Q: The target is the type VII secretion system protein EssD-like domain-containing protein from Eubacteriales.

Target sequence: MGLFDLFKKKRNVSFAEIDSIEKAKEECRKGNLERMHIMSPIFGGSDDDSNILYVPVGINRIKEGYDDILADLVKQGKARSFDCTPEYKGNSAVPSKITITSGKDGVEVFKQTINVW

Starting minibinder: MKKELAEKIYNIVSKYADAKLVEFGEMPIFWVRPILRGKNITHYIIIPFSEEDPVVDIIKDLIREIKKKKETTEEPGIEKMLEELEEFLEEKLQ

The two are predicted to dock like this:
């Protein structure tokens, strides 16, 4: 197996093969995954592992856009709940789908689904 | 002022759940994570303390949101948290 093949294989590791948080962190160090905050730092969300999902590059930017919309809803008094629900395939530690909702008094004012992989 | 209300609610909730009181612009907001699960369930309750909202309505809505989250998971202390919040609500109704 040549050096080029090793690099190509690492860059093409399927998300199904990332079956632990340790592997997800390694892929993040390689630049293949990025950290995504569940509760945004703009609302005081922490960097603790319990508030972090590891996602492909590009997904965090989408989530941050939704956080900006949530911030506006909070300023308007329209949002009181926030759910960020990851779904997984097999034993992967990388979410395959992320559904984000927000609402008040049982009325949903925001719902977006991110199809990750 | 709603800041004092937010602090009192924070003191009750933080005994039982992850919670943080932050300033968002000039409005206090309070978020609660009464339900922490691994990969499958992550829930937060955000309570904006708008000066336009009656105090009792803020407390009622927080209780309602926690009860909804309780229906889908079990966390230690959520029932005791609800008891203390309901006692606080009753004080404000007097």
């Amino acid at each position: 197996m040549g050096l080029f093949d090793l690099f190509k294989k690492k860059r093409n590791v399927s998300f199904a093969e990332i079956d632990s948080i340790e592997k997800a962190k390694e892929e993040c160090r390689k630049g293949n995954l990025e950290r995504m905050h569940i509760m945004s730092p703009i609302f005081g969300g922490s960097d603790d592992d319990s508030n972090i999902l590891y996602v492909p590059v590009g997904i965090n930017r989408i989530k941050e856009g939704y956080d900006d919309i949530l911030a506006d809803l909070v300023k308007q008094g329209k949002a009181r709940s926030f759910d960020c629900t990851p779904e997984y395939k097999g034993n992967s530690a990388v979410p395959s789908k992320i559904t984000i909702t927000s609402g008040k008094d049982g009325v949903e004012v925001f719902k977006q689904t991110i199809n990750v992989w | 002022m709603k800041k004092e209300l937010a602090e009192k609610i924070y003191n009750i909730v933080s005994k039982y759940a992850d919670a943080k009181l932050v300033e968002f612009g000039e409005m206090p907001i309070f978020w609660v994570r009464p339900i922490l699960r691994g990969k499958n369930i992550t829930h937060y309750i955000i309570i904006p303390f708008s000066e336009e909202d009656p105090v009792v309505d803020i407390i009622k809505d927080l209780i309602r949101e926690i009860k909804k989250k309780k229906e889908t998971t079990e966390e230690p202390g959520i029932e005791k948290m609800l008891e203390e919040l309901e006692e606080f609500l009753e004080e404000k109704l007097q």

A: Every structure and binding outcome here comes from prediction, not measurement.

Q: Does the binder swap T42P improve, impair or maintain binding?

A: It likely maintains it, and the starting design stays the parent. T42, in the binder's third strand, makes a backbone hydrogen bond with target C84. Proline has no amide hydrogen to donate and finds no steady partner. The contacts don't explain why that loss is tolerated.

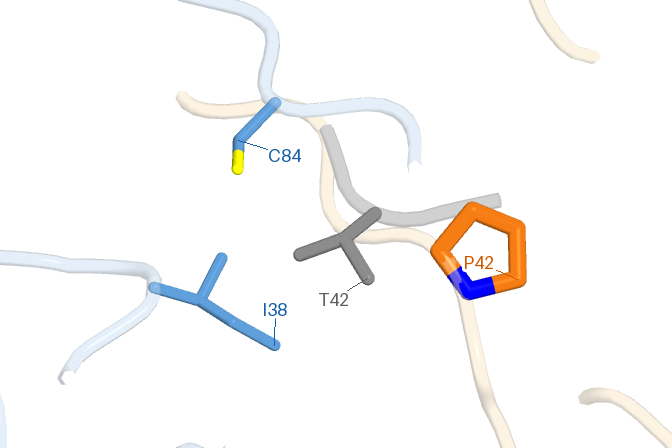
T42P near target I38 and C84, with the old side chain gray, the new one orange and target residues blue. These views use one predicted model apiece and draw its polar contacts as dashes; some don't hold up in repeat predictions, and the text doesn't count them.

Q: Which way does I46R/E65L/K69Q shift affinity?

A: Downward, by prediction. In the third strand, I46 lies against target M39 and V74 and bonds to the backbone of target R80; arginine keeps none of this. The second-helix swaps alter only glancing contacts, and the binder shifts. A charge probably suits that nonpolar patch poorly, though the swaps aren't separated.

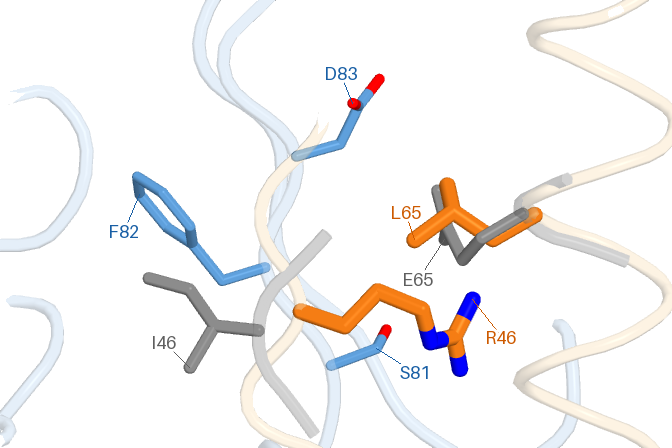
I46R and E65L near target S81, F82 and D83, with the old binder laid onto the new pose.

Q: How does I46Y compare with the parent?

A: Its predicted affinity matches closely, so the parent stays. Tyrosine keeps target M39 and reaches F82, giving up V74 and the backbone bond to R80. Binder K69 gains a hydrogen bond to target T85, while binder V22 and I29 leave target F43. These changes may cancel out.

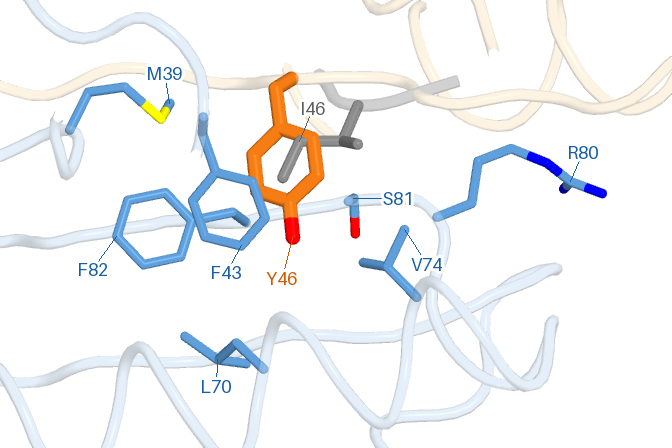
I46Y among target M39, V74, R80 and F82.

Q: Quick check on K20R: gain, loss or wash?

A: A predicted wash, and it isn't kept. Either residue at this first-strand position hydrogen-bonds to the backbone of target G44, although arginine loses the packing there. Keeping a long, positive donor may be enough.

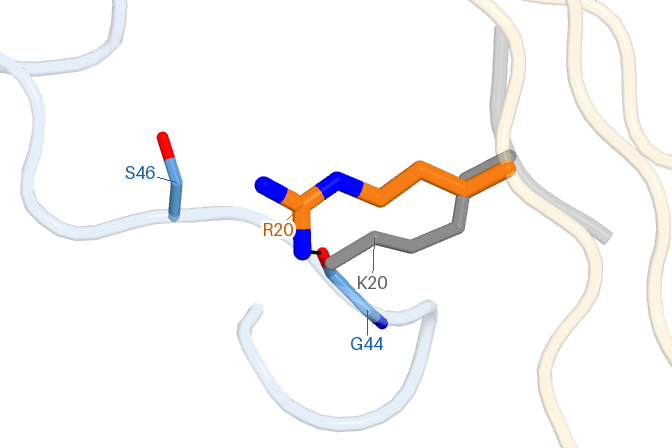
K20R beside target G44 and S46.

Q: Would N40S/H43S/I46L make a stronger or weaker binder?

A: Stronger, as modelled, and this candidate becomes the parent. Leucine keeps target V74 and the R80 backbone bond while trading M39 for F43 and F82, whose rings suit a nonpolar side chain. On the same strand, S43 preserves histidine's hydrogen bond to target D83 without its packing. Loop position 40 has no steady partner either way. This candidate alone can't apportion the credit.

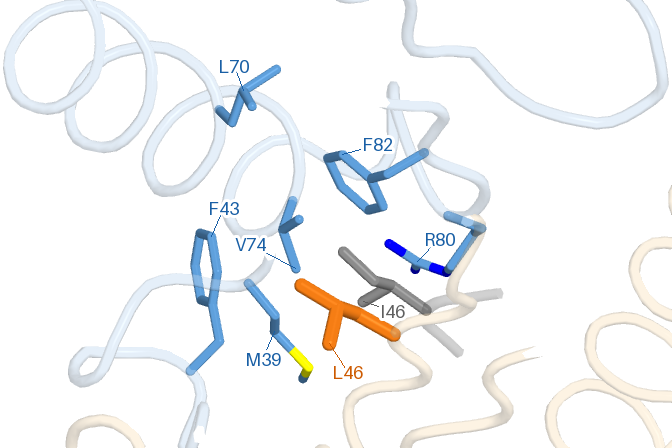
I46L among target M39, F43, V74 and F82.

Q: Is I29L/T42P/E65K likely to improve, impair or maintain binding?

A: Likely to impair it greatly. Proline rests against target I38 and P86 instead of bonding to C84. Binder E65 contacts target R80, K104 and the D105 backbone, whereas lysine meets only S81. Second-strand position 29 stays out of contact. The binder shifts, and its L46 loses the backbone bond. Since T42P alone is tolerated in the starting design, reversing a charge beside positive target residues is a plausible but unproven cause.

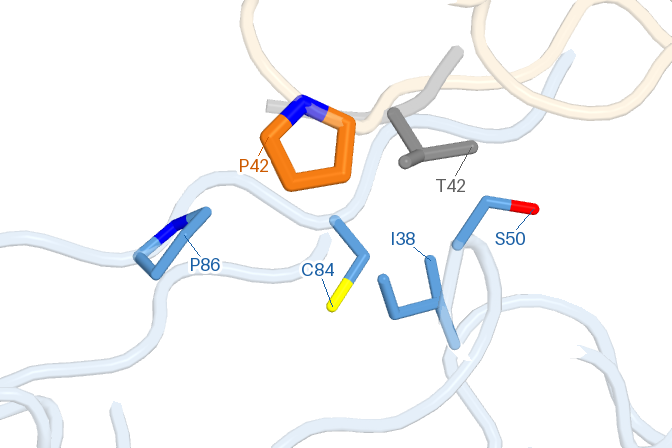
T42P near target I38, C84 and P86.

Q: In which direction does L46F move affinity?

A: It likely drops. Phenylalanine keeps leucine's packing partners and adds target M39 and S81, but loses the backbone bond to R80. The binder moves, also breaking the backbone bond between its Y44 and target F82. In this parent, the larger ring may wedge the paired strands apart.

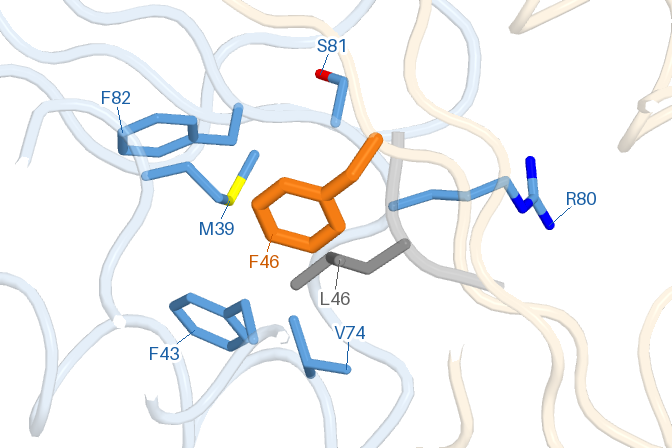
L46F among target M39, F43, V74, S81 and F82.

Q: How does L46Q/I47L/E65P measure up to the parent?

A: It is predicted to fall short. Glutamine only grazes target M39 and R80, leaving leucine's nonpolar partners. Position 47 still lies against target R80, but proline loses E65's contacts. The binder shifts and its backbone bonds to target R80, F82 and C84 disappear. Both a polar group in an oily patch and a proline in a helix could contribute.

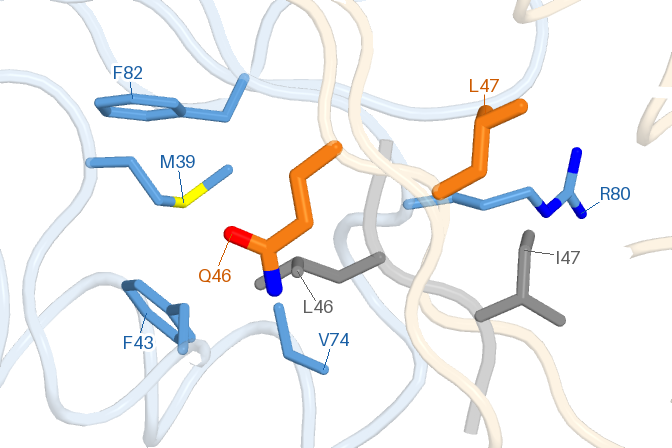
L46Q and I47L near target M39, F43, R80 and F82.

Q: S40N: gain, loss or wash?

A: A large predicted gain, making this the new parent. Serine has no steady partner, and the restored asparagine just brushes target C84, T85, P86 and Y88. Elsewhere, binder I41 gains packing with target D83, binder Y44 a hydrogen bond to target N51, and binder L46 contact with target M39, although salt bridges to target R80 and D105 go. Asparagine may act indirectly, through a loop shape that seats the adjoining strand better.

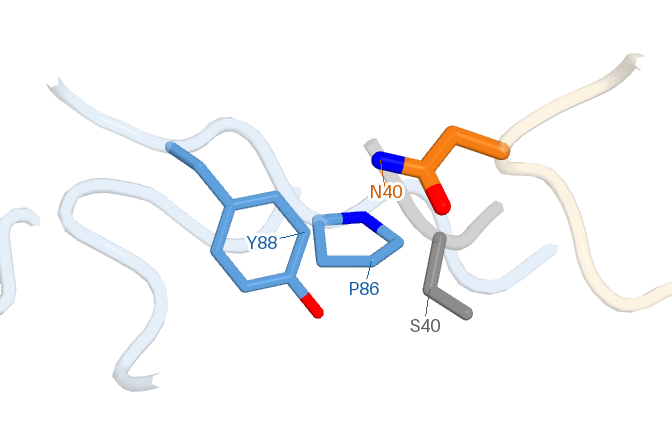
S40N near target P86 and Y88, with the old binder laid onto the new pose.

Q: Stronger or weaker with I41T?

A: Weaker, by prediction. In the loop, I41 rests on target D83 and T85. Threonine keeps D83 but replaces the T85 packing with a hydrogen bond, and binder W31 loses its bond to the backbone of target F43. The new polar contact apparently doesn't repay the lost nonpolar bulk.

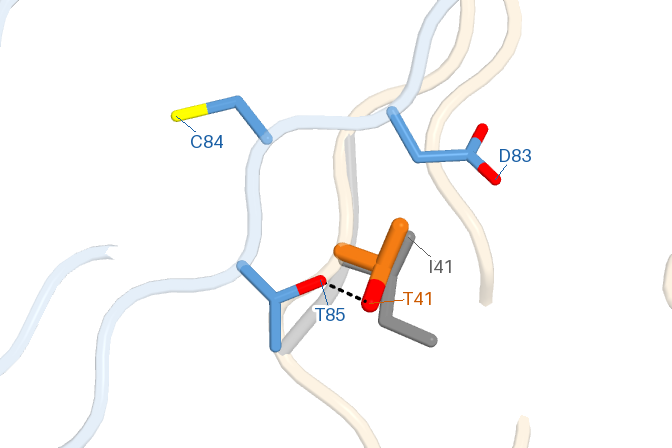
I41T beside target D83, C84 and T85.

Q: Would L46I improve, impair or maintain binding?

A: It likely impairs it severely. Isoleucine retains target M39, F43, F82 and the R80 backbone bond, losing only S81, so the contacts hardly explain the size of the drop. Branching closer to the backbone may fit less well. This reversal does isolate leucine's advantage in the current parent.

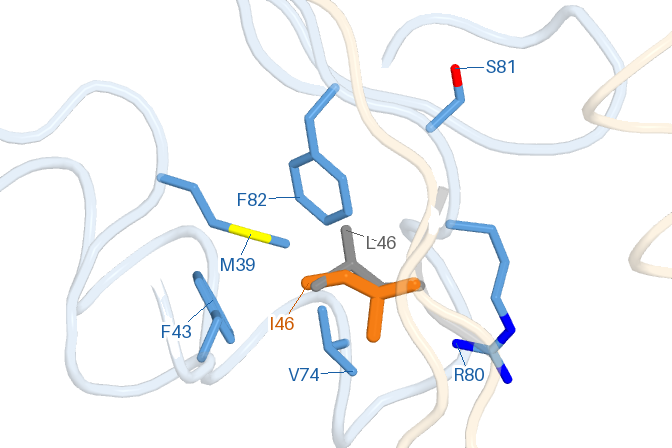
L46I among target M39, F43, S81 and F82.

Q: Where does V22K/S43H/L46Y send affinity?

A: Sharply downward in the prediction, with the binder docking differently. First-strand position 22 exchanges packing at target G44 for a salt bridge to D48. Histidine loses serine's bond to target D83, and tyrosine merely skims F82 in place of leucine's close packing. Binder H43 and Y46 coexist without penalty in the earlier I46Y candidate, but that is against a different parent, and no single swap can be blamed here.

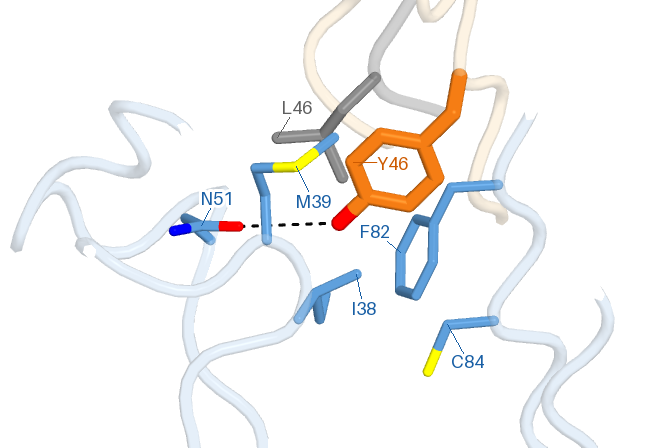
L46Y near target M39 and F82, with the old binder laid onto the new pose.

Q: How does Y44L compare with the parent?

A: Its expected affinity falls far short. Y44, in the middle of the third strand, lies against target M39 and F82 and hydrogen-bonds to N51 and the F82 backbone. Leucine retains only M39, and the binder shifts. The site seems to need tyrosine's combination of a broad ring and a polar tip.

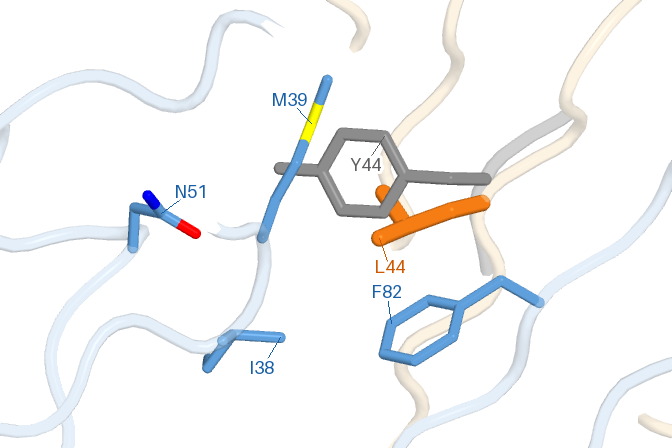
Y44L among target M39, N51 and F82.

Q: Is T42L/I47W/R64Y a gain, a loss or a wash?

A: A heavy predicted loss. Leucine gives up threonine's packing with target I38 and backbone bond to C84. Tryptophan still meets target R80, while second-helix position 64 moves from target D105 to G106. The binder slides, pulling its I41 off target D83 and T85. Extra bulk along the strand may disturb pairing, but the effects are entangled.

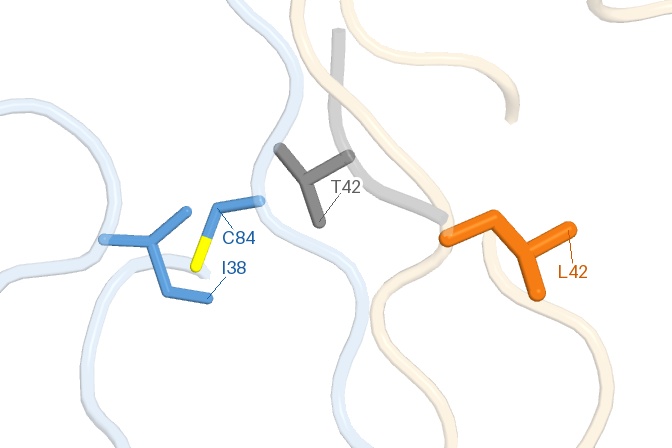
T42L beside target I38 and C84.

Q: Would you call K69R stronger or weaker?

A: Much weaker, as computed. Both residues form a salt bridge from the second helix to target D83, yet with arginine the binder shifts: its I41 leaves D83, and its F24 and M27 leave target I42 and K75, respectively. The broader charged group may be hard to accommodate without moving its neighbours.

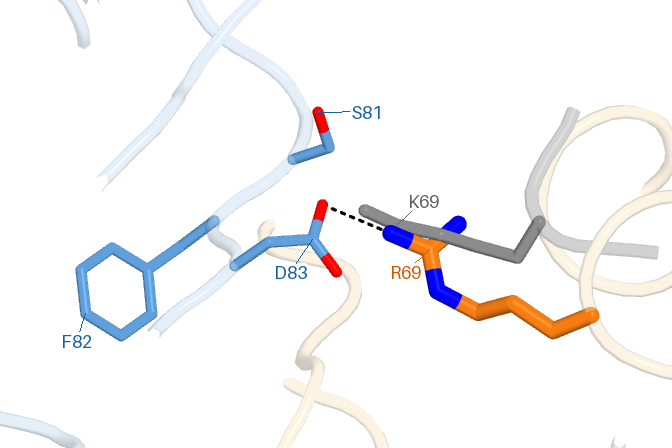
K69R beside target S81, F82 and D83.

Q: What is your estimate for I47E: improves, impairs or maintains?

A: It likely impairs binding badly. Glutamate lies against target R80 as isoleucine does, but forms no salt bridge with it. The binder shifts, and its D53 pairs with target R80 and K104, while its W31 and I41 lose their holds on target F43 and D83. Position 47 probably serves better as a nonpolar rest for the arginine's carbon chain.

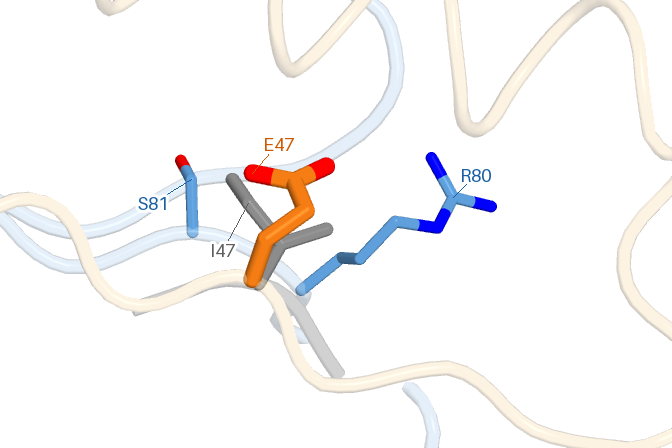
I47E near target R80 and S81, with the old binder laid onto the new pose.

Q: Which direction does affinity take with W31R/N40R/T73I?

A: Likely downward. In the second strand, R31 keeps target M39 but lacks tryptophan's bond to the F43 backbone. Binder R40 reaches target I38 and L53, while neighbouring binder I41 and T42 lose packing. Loop position 73 has no steady contact before or after. Either arginine could be responsible.

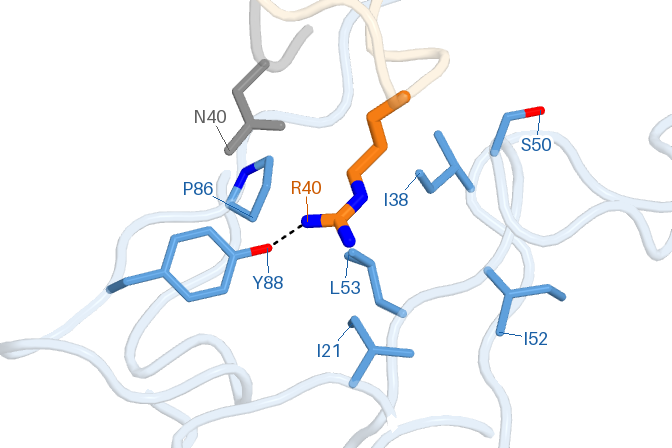
N40R near target I38, L53, P86 and Y88, with the old binder laid onto the new pose.

Q: How does R64E stand against the parent?

A: Far below it in predicted affinity. R64 lies against target D105, despite sitting near the positive target R80. Glutamate might seem to relieve that repulsion, but it finds no steady partner. Binder E65 also leaves target K104 and sits near the negative D105, suggesting this stretch of helix becomes too acidic.

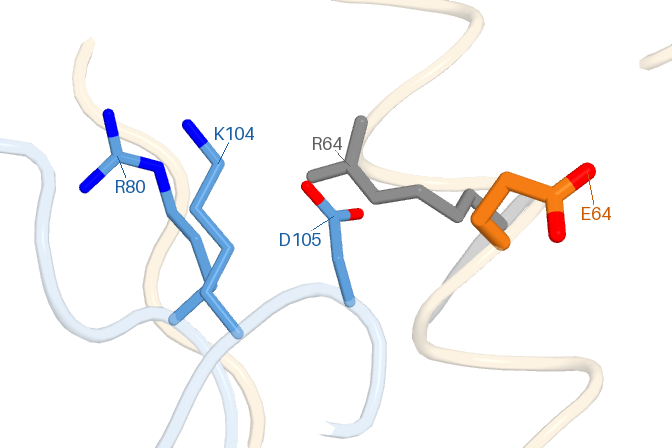
R64E near target R80, K104 and D105.

Q: Which design is best overall?

A: The parent produced by S40N. It differs from the start only by H43S/I46L and is predicted to bind far better, with a confidently modelled interface.

Final sequence: MKKELAEKIYNIVSKYADAKLVEFGEMPIFWVRPILRGKNITSYILIPFSEEDPVVDIIKDLIREIKKKKETTEEPGIEKMLEELEEFLEEKLQ

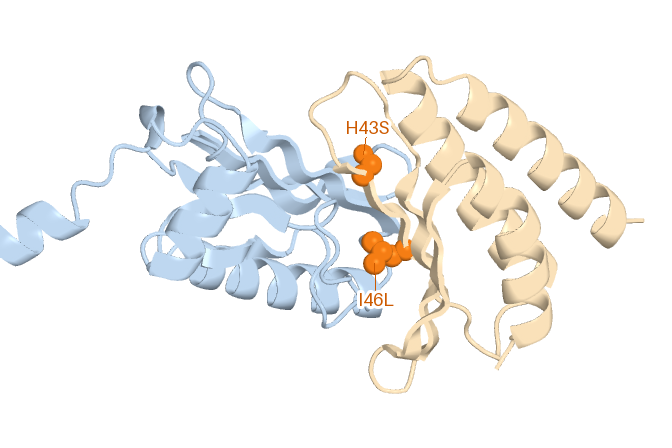
The final complex, with the target pale blue, the binder pale orange and the H43S/I46L side chains as orange spheres.

Q: What does this target want from a binder?

A: The predictions favor a strand whose positions 42, 44 and 46 pair with the backbones of target C84, F82 and R80. Tyrosine suits binder position 44, combining packing with a bond to target N51, and leucine suits 46, against target M39, F43 and F82. Binder S43 bonds to target D83, though its separate benefit is untested.

Around that strand, they favor asparagine at binder position 40 and nonpolar isoleucines at 41 and 47. Binder F24 and W31 add aromatic contacts around target F43. From the helix, R64 meets target D105, E65 meets target R80 and K104, and K69 pairs with target D83.

They disfavor glutamate at binder 47 or 64 and, less certainly, polar or charged residues at 46. Even the conservative swaps L46I and K69R carry large predicted costs, so side-chain shape appears to matter alongside charge and polarity.